# Mutational analysis of a minibinder against a MarR family regulator

The target is a DNA-binding MarR family transcriptional regulator from Actinomycetes.

Target sequence: MTSTRDELTGEIQQRLIRFIAEVVLYNQAVSAKVGLGASDSQFMTLLQTYGPLTPRQLAEHTGLTSGTVTGVIDRLESHGFVTRKPDPGDRRKVVVTPSMEAIQEKLVPLYADQGAQMQQLLATRSVDELRVILAFLTDSVDNAVAPD

Starting binder sequence: SLKDYYRNFFKKVSEEQKKDLREAFREKIKKFEEKEKNGEVLSEISEELYKLLKIAEEVLKEMLQ

The two are predicted to dock like this:
Amino acid sequence: MTSTRDELTGEIQQRLIRFIAEVVLYNQAVSAKVGLGASDSQFMTLLQTYGPLTPRQLAEHTGLTSGTVTGVIDRLESHGFVTRKPDPGDRRKVVVTPSMEAIQEKLVPLYADQGAQMQQLLATRSVDELRVILAFLTDSVDNAVAPD
Amino acid sequence: SLKDYYRNFFKKVSEEQKKDLREAFREKIKKFEEKEKNGEVLSEISEELYKLLKIAEEVLKEMLQ
């Protein structure tokens, strides 16, 4: 007989996989709406998370070839979501910089309904329940494995 | 292709979890179908999500065969 801990752990893991899959699909729907593909949205997430990155760093984070990385950067730049700027530490290198204006105008509004739904779910929880949820999510973020 | 992207994403998911995920997607697809049958207009994001759910469900169906 499986223990209660094993059952809860398995159900939580199952629900995390569903949640991640749904986030991926939602991000792809937003990307399609603004004329971007799946790799394009991955780059935008990285740039929003880490700030400006070099093409090499983008390749390192994604495992993509340099040619593929260049193609994604070109497409993002053509849609106005990024610009190439000189690296302050080495002016011969370029840094891919996200356009915060384009993100605020074109992307953020498309997540408003998702954000409102999350706010409603959190509003139904007691303070003690929120502390547990926060602790789990904090630990998950702090222990997340980054790609080389 | 988009189907190749989904195959790569799902290959790390166990067979049992693929079945569960496919059923979850089918339930969401049914909700969209009911809205259209009832004459409800889907938002632009909902229309894209509906298209993507159908593709992802099809990929999971193929991988489970």

All structures and outcomes described here are predictions from a structural model, plausible but untested by experiment.

## Design 1

The starting binder, the first incumbent, receives p.Phe9Asn, p.Phe25Leu, p.Glu44Gln and p.Glu48Lys, and predicted affinity decreases. The complex cannot be modelled reliably. Possible costs include removing the binder's Phe9 ring from target Ala21 and Val24, and losing the salt bridge from binder Glu44 to target Lys33.

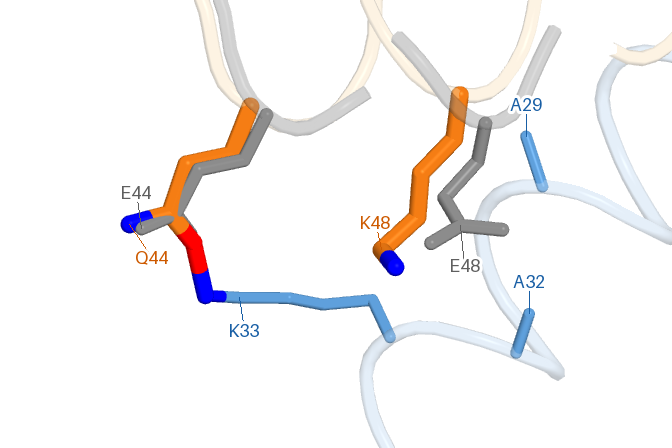
Binder p.Glu48Lys and p.Glu44Gln, with old side chains in gray, new ones in orange, and target Ala29, Ala32 and Lys33 in blue. These views use one predicted model apiece and draw its polar contacts as dashes; a bond that most other predictions lack is treated as absent in the text.

## Design 2

With p.Tyr5Asn, p.Glu44Lys, p.Glu48Met and p.Leu49Phe, predicted binding is essentially unchanged, and the incumbent stays. Binder positions 5 and 44 release target Ala38 and Lys33, while Met48 still covers target Ala29 and Ala32. The larger Phe49 reaches target Tyr26, perhaps offsetting the losses.

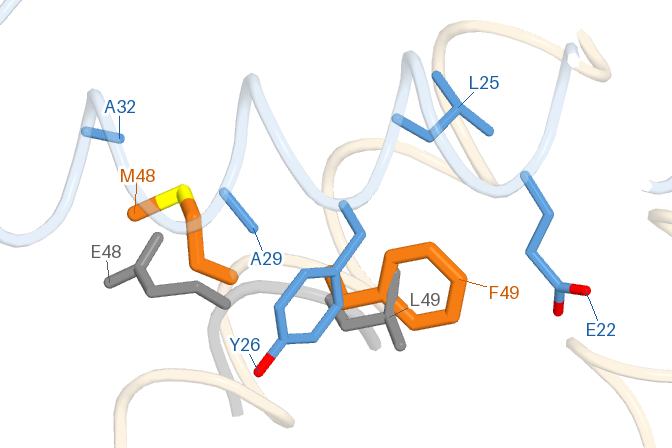
Binder p.Leu49Phe and p.Glu48Met beside target Leu25, Tyr26, Ala29 and Ala32.

## Design 3

The design carrying p.Tyr5Phe and p.Asp20Tyr is predicted to bind much more tightly and becomes the incumbent. Without its hydroxyl, binder residue 5 shifts from target Ala38 to Val24 and Gln28. Binder Asp20 meets only target Gln14, whereas tyrosine lies against Gln14, Arg15 and Arg18 and moves the hydrogen bond from Gln14 to Arg15. A broad ring plausibly suits these long side chains, although either mutation could contribute.

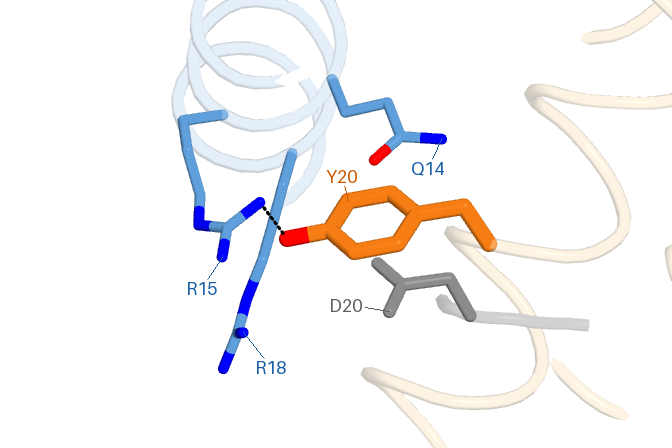
Binder p.Asp20Tyr with target Gln14, Arg15 and Arg18.

## Design 4

Adding p.Arg26Gln and p.Ile45Val leaves predicted binding about the same, and neither is kept. Binder position 26 has no stable target partner in either form. Valine at 45 retains target Tyr26 and Lys33 and trades Ala29 and Val30 for Leu110, suggesting that either branched side chain fits.

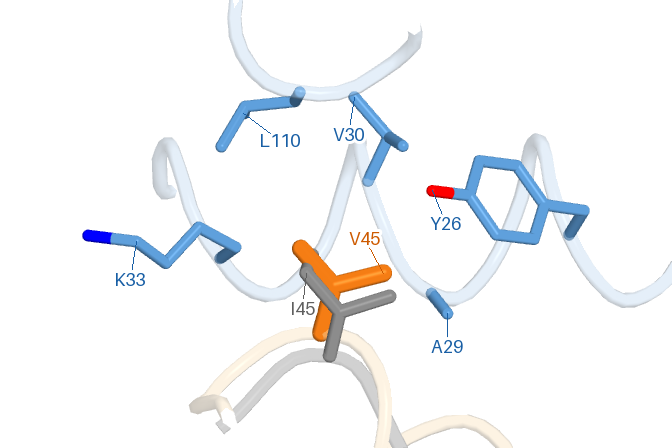
Binder p.Ile45Val among target Tyr26, Ala29, Val30, Lys33 and Leu110.

## Design 5

After p.Leu2Ile, p.Phe9Val, p.Glu44Asp and p.Glu48Asn, the modelled interface deteriorates. Binder Asp44 preserves the salt bridge to target Lys33, and binder Asn48 adds a hydrogen bond to the backbone of target Ala29. The likelier cost is at position 9, where valine appears too short to replace the ring against target Ile20, Ala21 and Val24.

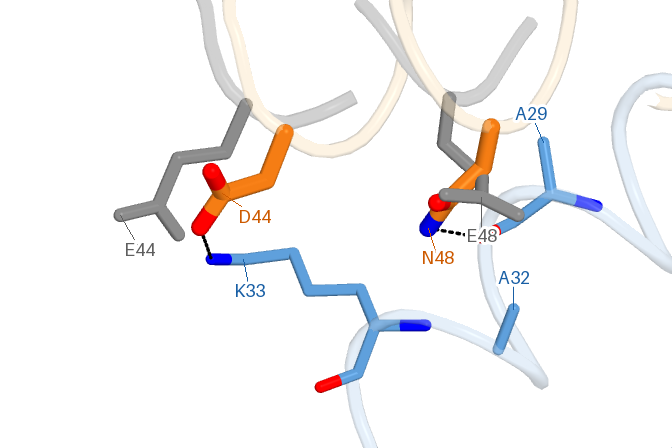
Binder p.Glu48Asn and p.Glu44Asp near target Ala29, Ala32 and Lys33.

## Design 6

Combining p.Phe9Ile, p.Lys28Arg, p.Glu48Asp and p.Leu53Val greatly reduces predicted binding. Binder Arg28 still pairs with target Glu22, but the smaller replacements withdraw: Ile9 only grazes target Val24, Asp48 loses target Ala32, and Val53 scarcely reaches target Leu25. This widespread loss of packing probably accounts for the result.

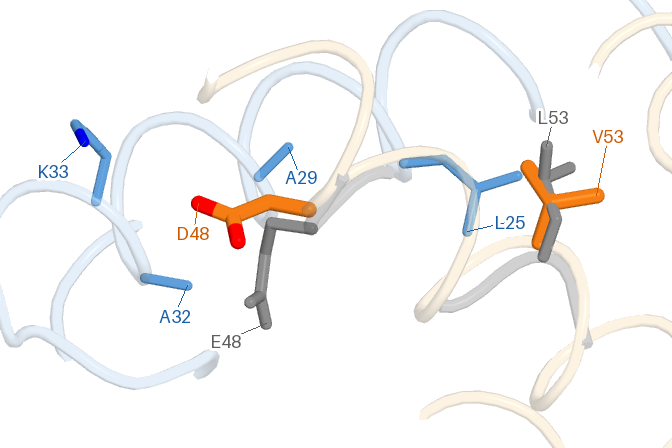
Binder p.Glu48Asp and p.Leu53Val with target Leu25, Ala29, Ala32 and Lys33.

## Design 7

With p.Leu2Met and p.Phe5Met, the binder is predicted to bind more weakly. Position 2 remains marginal to target Gln28. Methionine at 5 settles on target Ala38 instead of Val24 and Gln28, which suggests that a rigid ring covers that patch better than a flexible chain.

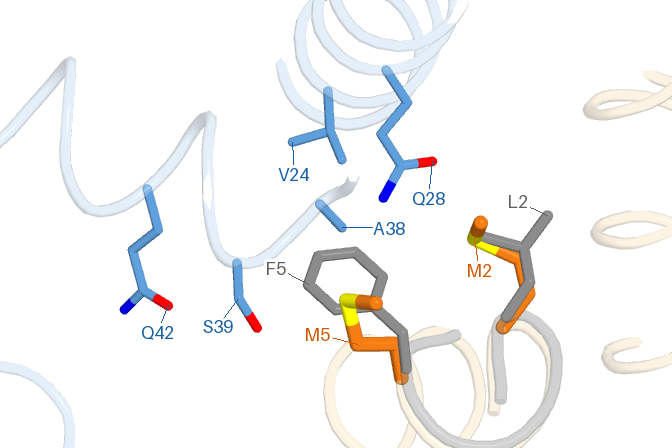
Binder p.Phe5Met and p.Leu2Met near target Val24, Gln28 and Ala38.

## Design 8

The mutations are p.Phe5Glu, p.Phe25Tyr, p.Glu48Gln and p.Leu52Met, and predicted affinity decreases sharply. No dependable binding geometry emerges. In the incumbent, binder Phe5 and Phe25 cover target Val24 and Leu25, nonpolar surfaces that would offer a carboxylate or hydroxyl little compensation for shedding water.

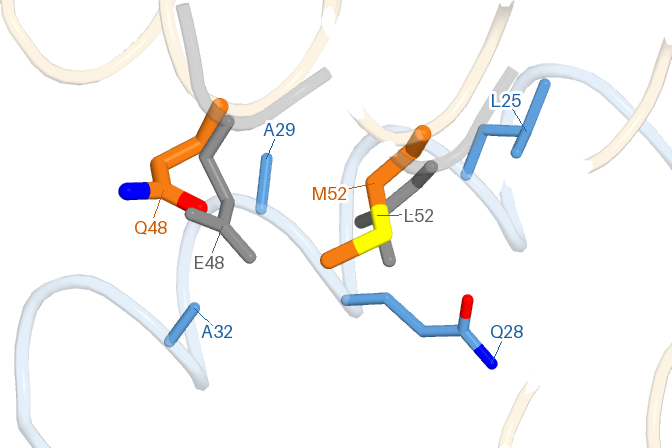
Binder p.Leu52Met and p.Glu48Gln beside target Leu25, Gln28, Ala29 and Ala32.

## Design 9

When p.Tyr20Asp accompanies p.Ile45Val, predicted binding is strongly reduced. Binder Asp20 hydrogen-bonds to target Gln14 and forms a salt bridge with target Arg18, but the ring's packing against target Arg15 and Arg18 is gone. Binder Val45 touches target Tyr26 and Leu110. Because that valine is tolerated in design 4, losing tyrosine is the probable cause, and charge pairing seems a poor substitute.

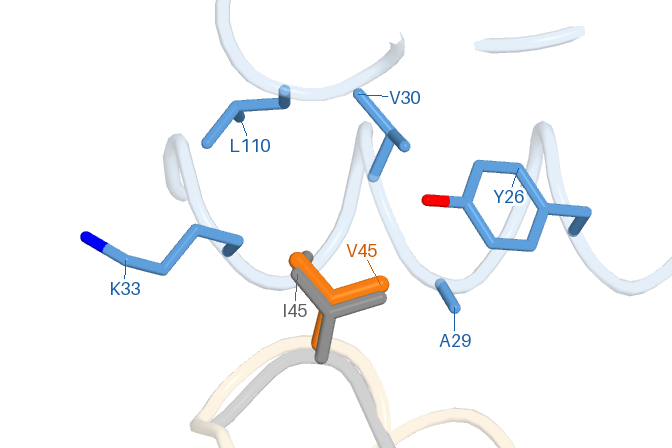
Binder p.Ile45Val with target Tyr26, Ala29, Val30, Lys33 and Leu110.

## Design 10

Under p.Phe9Glu and p.Ile45Ala, the modelled interface deteriorates severely. The binder's placement becomes uncertain. Glutamate puts charge where the ring meets target Ile20, Ala21 and Val24, and alanine offers little bulk to the target patch around Tyr26 and Val30. Both may matter.

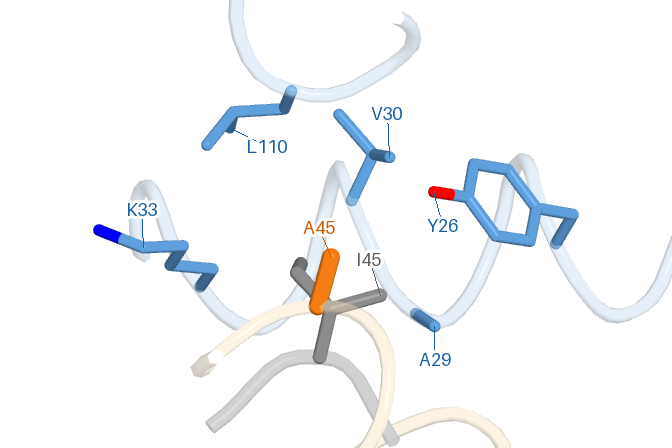
Binder p.Ile45Ala among target Tyr26, Ala29, Val30, Lys33 and Leu110.

## Design 11

A design with p.Glu48Ile, p.Leu49Pro, p.Leu53Phe and p.Ala56Trp is predicted to bind far more weakly. Its contacts cannot be assigned with confidence. Proline may distort the binder's third helix where it meets target Leu25 and Tyr26, and the new rings may crowd the same region.

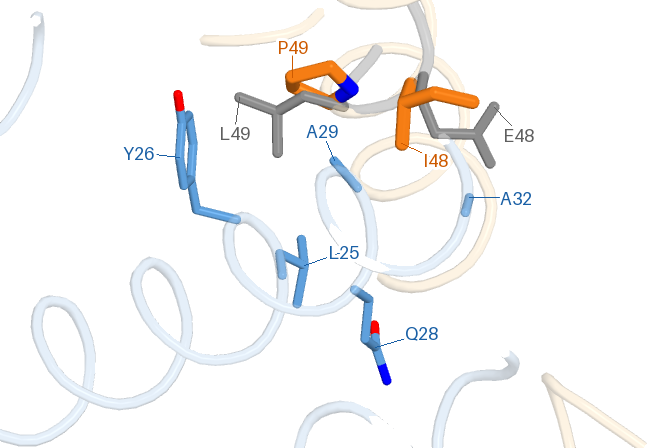
Binder p.Glu48Ile and p.Leu49Pro, overlaid on the incumbent's pose, with target Leu25, Tyr26, Ala29 and Ala32.

## Design 12

With p.Val13Ala, p.Leu21Arg, p.Leu49Ile and p.Leu53Ile, predicted affinity decreases greatly. No trustworthy complex results. Binder Leu21 normally rests on target Ile17 and Arg18, where an incoming arginine could be repelled. The β-branched isoleucines might also fit less well around target Leu25.

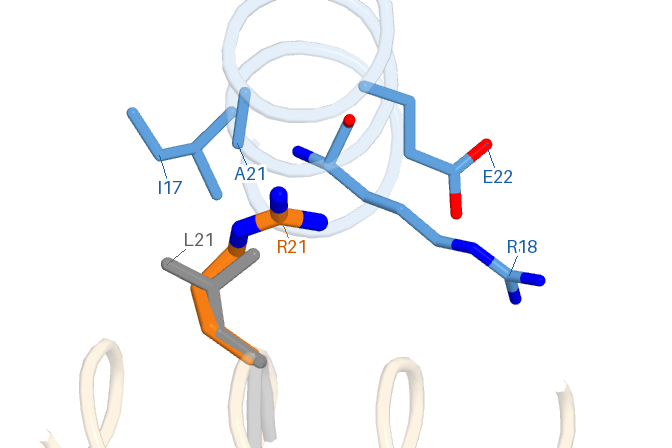
Binder p.Leu21Arg, overlaid on the incumbent's pose, with target Ile17, Arg18, Ala21 and Glu22.

## Design 13

With p.Leu2Asp, p.Lys12Asp, p.Ile45Val and p.Leu52His, predicted affinity increases, and all four pass into the new incumbent. Neither aspartate engages the target consistently. Binder Val45 repeats its contacts from design 4, and His52 keeps target Gln28 but not Ala29. Elsewhere, binder Phe5, Gln17 and Leu21 gain target Ala38, Gln14 and Ala21, respectively, while binder Tyr6 loses its hydrogen bond to target Gln28 and binder Tyr20 its packing on target Arg15. These mixed shifts do not clearly explain the gain.

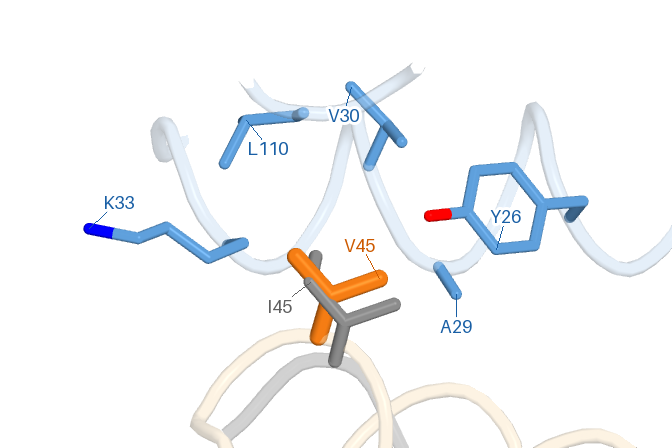
Binder p.Ile45Val beside target Tyr26, Ala29, Val30, Lys33 and Leu110.

## Design 14

Introducing p.Lys28Arg and p.Glu48Val reduces predicted binding. Like lysine, arginine at 28 pairs with target Glu22 while lying near the positive target Arg18. Binder Glu48 spans target Ala29, Ala32 and Lys33, whereas valine reaches only Ala29, making it the more likely liability.

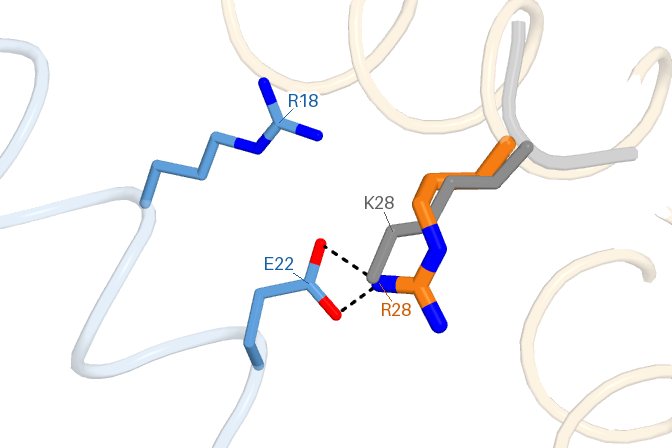
Binder p.Lys28Arg with target Arg18 and Glu22.

## Design 15

Following p.Phe9Leu, p.Tyr20Gln, p.Phe25Trp and p.His52Phe, the modelled interface deteriorates greatly. Binder Trp25 adds packing and a hydrogen bond to target Glu22, and binder Phe52 extends to target Ala29 and Ala32. However, leucine at 9 retains only target Val24, and glutamine at 20 offers just a hydrogen bond to target Gln14. The added contacts apparently cannot make up for these lost rings.

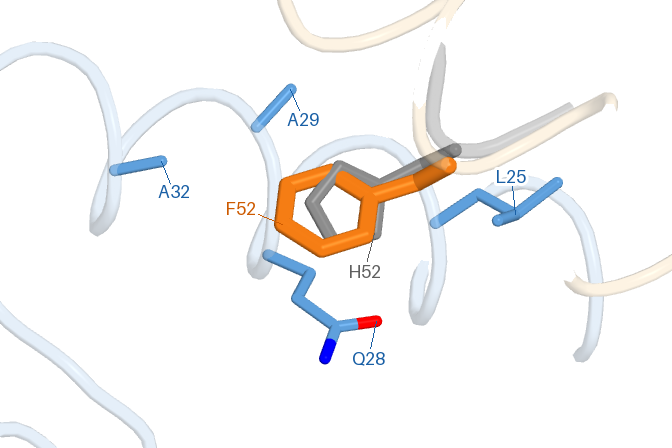
Binder p.His52Phe near target Leu25, Gln28, Ala29 and Ala32.

## Design 16

The pair p.Glu48Val and p.Glu58Gln gives a design predicted to bind more weakly. Binder position 58 makes no lasting target contact before or after, while Val48 again gives up target Ala32 and Lys33. Together with design 14, this suggests that glutamate's reach, and possibly its charge, is useful here.

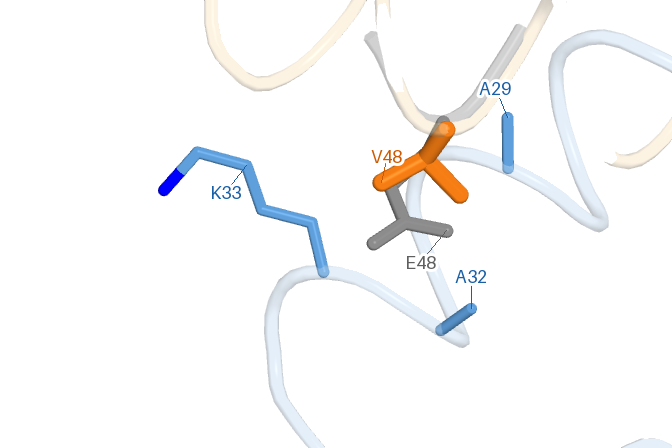
Binder p.Glu48Val with target Ala29, Ala32 and Lys33.

## Design 17

On introducing p.Phe5Arg, p.Lys28Glu, p.Val45Tyr and p.Leu49Val, predicted affinity decreases steeply. The model settles on no reliable arrangement. Glutamate at 28 would replace a salt bridge with repulsion from target Glu22, and the other mutations could disturb packing on target Val24, Leu25 and Tyr26.

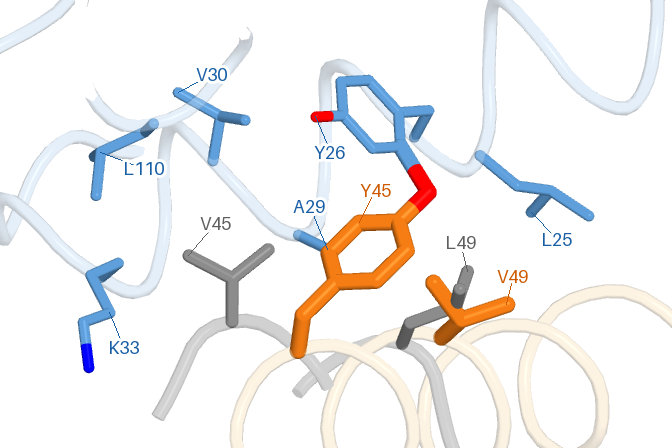
Binder p.Val45Tyr and p.Leu49Val among target Leu25, Tyr26, Lys33 and Leu110.

## Design 18

For p.Tyr6His with p.Leu49Phe, predicted binding is reduced. Binder residue 6 exchanges packing on target Leu25 for a hydrogen bond to target Gln28, while residue 49 keeps target Leu25 and Tyr26. Poorer coverage of that leucine may contribute, as may lost contacts with target Gln14 and Ala21.

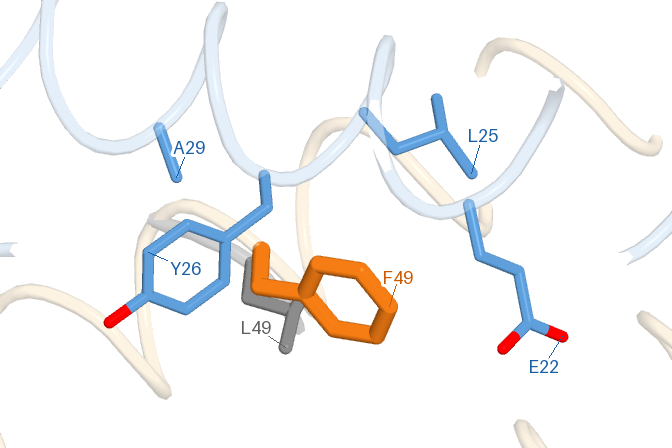
Binder p.Leu49Phe beside target Glu22, Leu25, Tyr26 and Ala29.

## Design 19

Together, p.Tyr6Phe, p.Ala24Asp, p.Val45Ile and p.Ala56Trp greatly decrease predicted affinity. Binder Trp56 spreads over target Ala21, Val24, Leu25 and Gln28, while position 6 moves from target Leu25 to Gln28 and position 45 from target Leu110 to Val30. Binder Asp24 pairs with target Arg18 but sits near the negative target Glu22. Repulsion there, or crowding by tryptophan, may outweigh the new contacts.

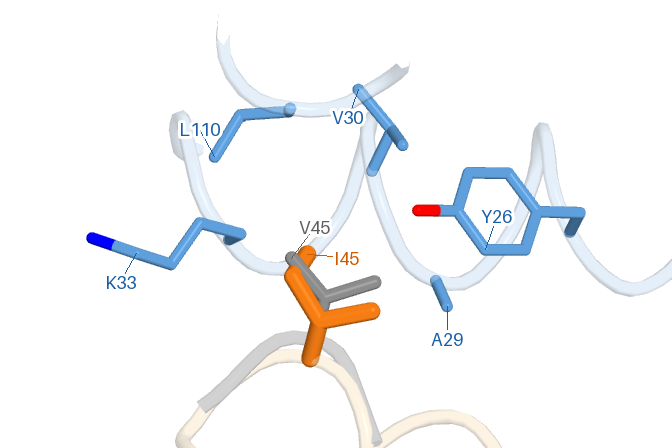
Binder p.Val45Ile with target Tyr26, Ala29, Val30, Lys33 and Leu110.

## Final design and target preferences

Design 13 is the best overall and is predicted to bind much more tightly than the starting binder. It carries p.Leu2Asp, p.Tyr5Phe, p.Lys12Asp, p.Asp20Tyr, p.Ile45Val and p.Leu52His.

Final binder sequence: SDKDFYRNFFKDVSEEQKKYLREAFREKIKKFEEKEKNGEVLSEVSEELYKHLKIAEEVLKEMLQ

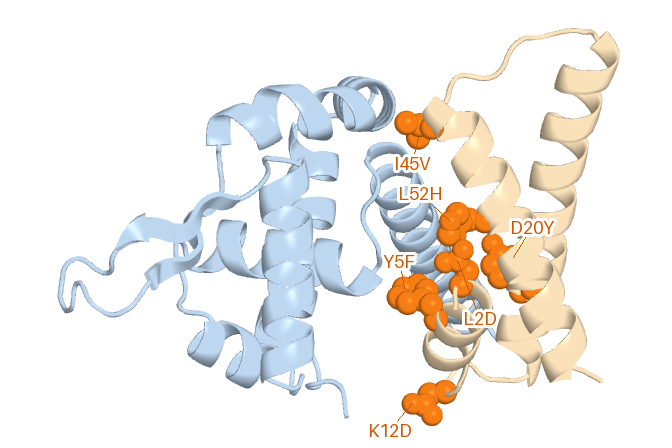
The final complex, with the target in pale blue, the binder in pale orange and side chains that differ from the start as orange spheres.

The predictions favor close packing along the target's helical face from Gln14 to Lys33, although individual roles are inferred because mutations always arrive in groups. Aromatic binder residues appear central: Tyr20 against target Gln14, Arg15 and Arg18, Phe9 on target Ile20, Ala21 and Val24, and Phe5 on target Val24 and Gln28. Binder Tyr6, Phe25, Leu49, Leu53 and Ala56 surround target Leu25, binder Leu21 covers target Ile17, and either valine or isoleucine serves at 45. Around this core, the favored binder keeps a positive residue at 28 for target Glu22, an acid at 44 for target Lys33, and a long side chain at 48.

The predictions disfavor replacing the rings at binder positions 5, 9 and 20, shortening residue 48, placing charge on nonpolar patches or beside like charges, and putting proline in the third helix. Extra hydrogen bonds, salt bridges or bulk do not appear to compensate for lost core packing.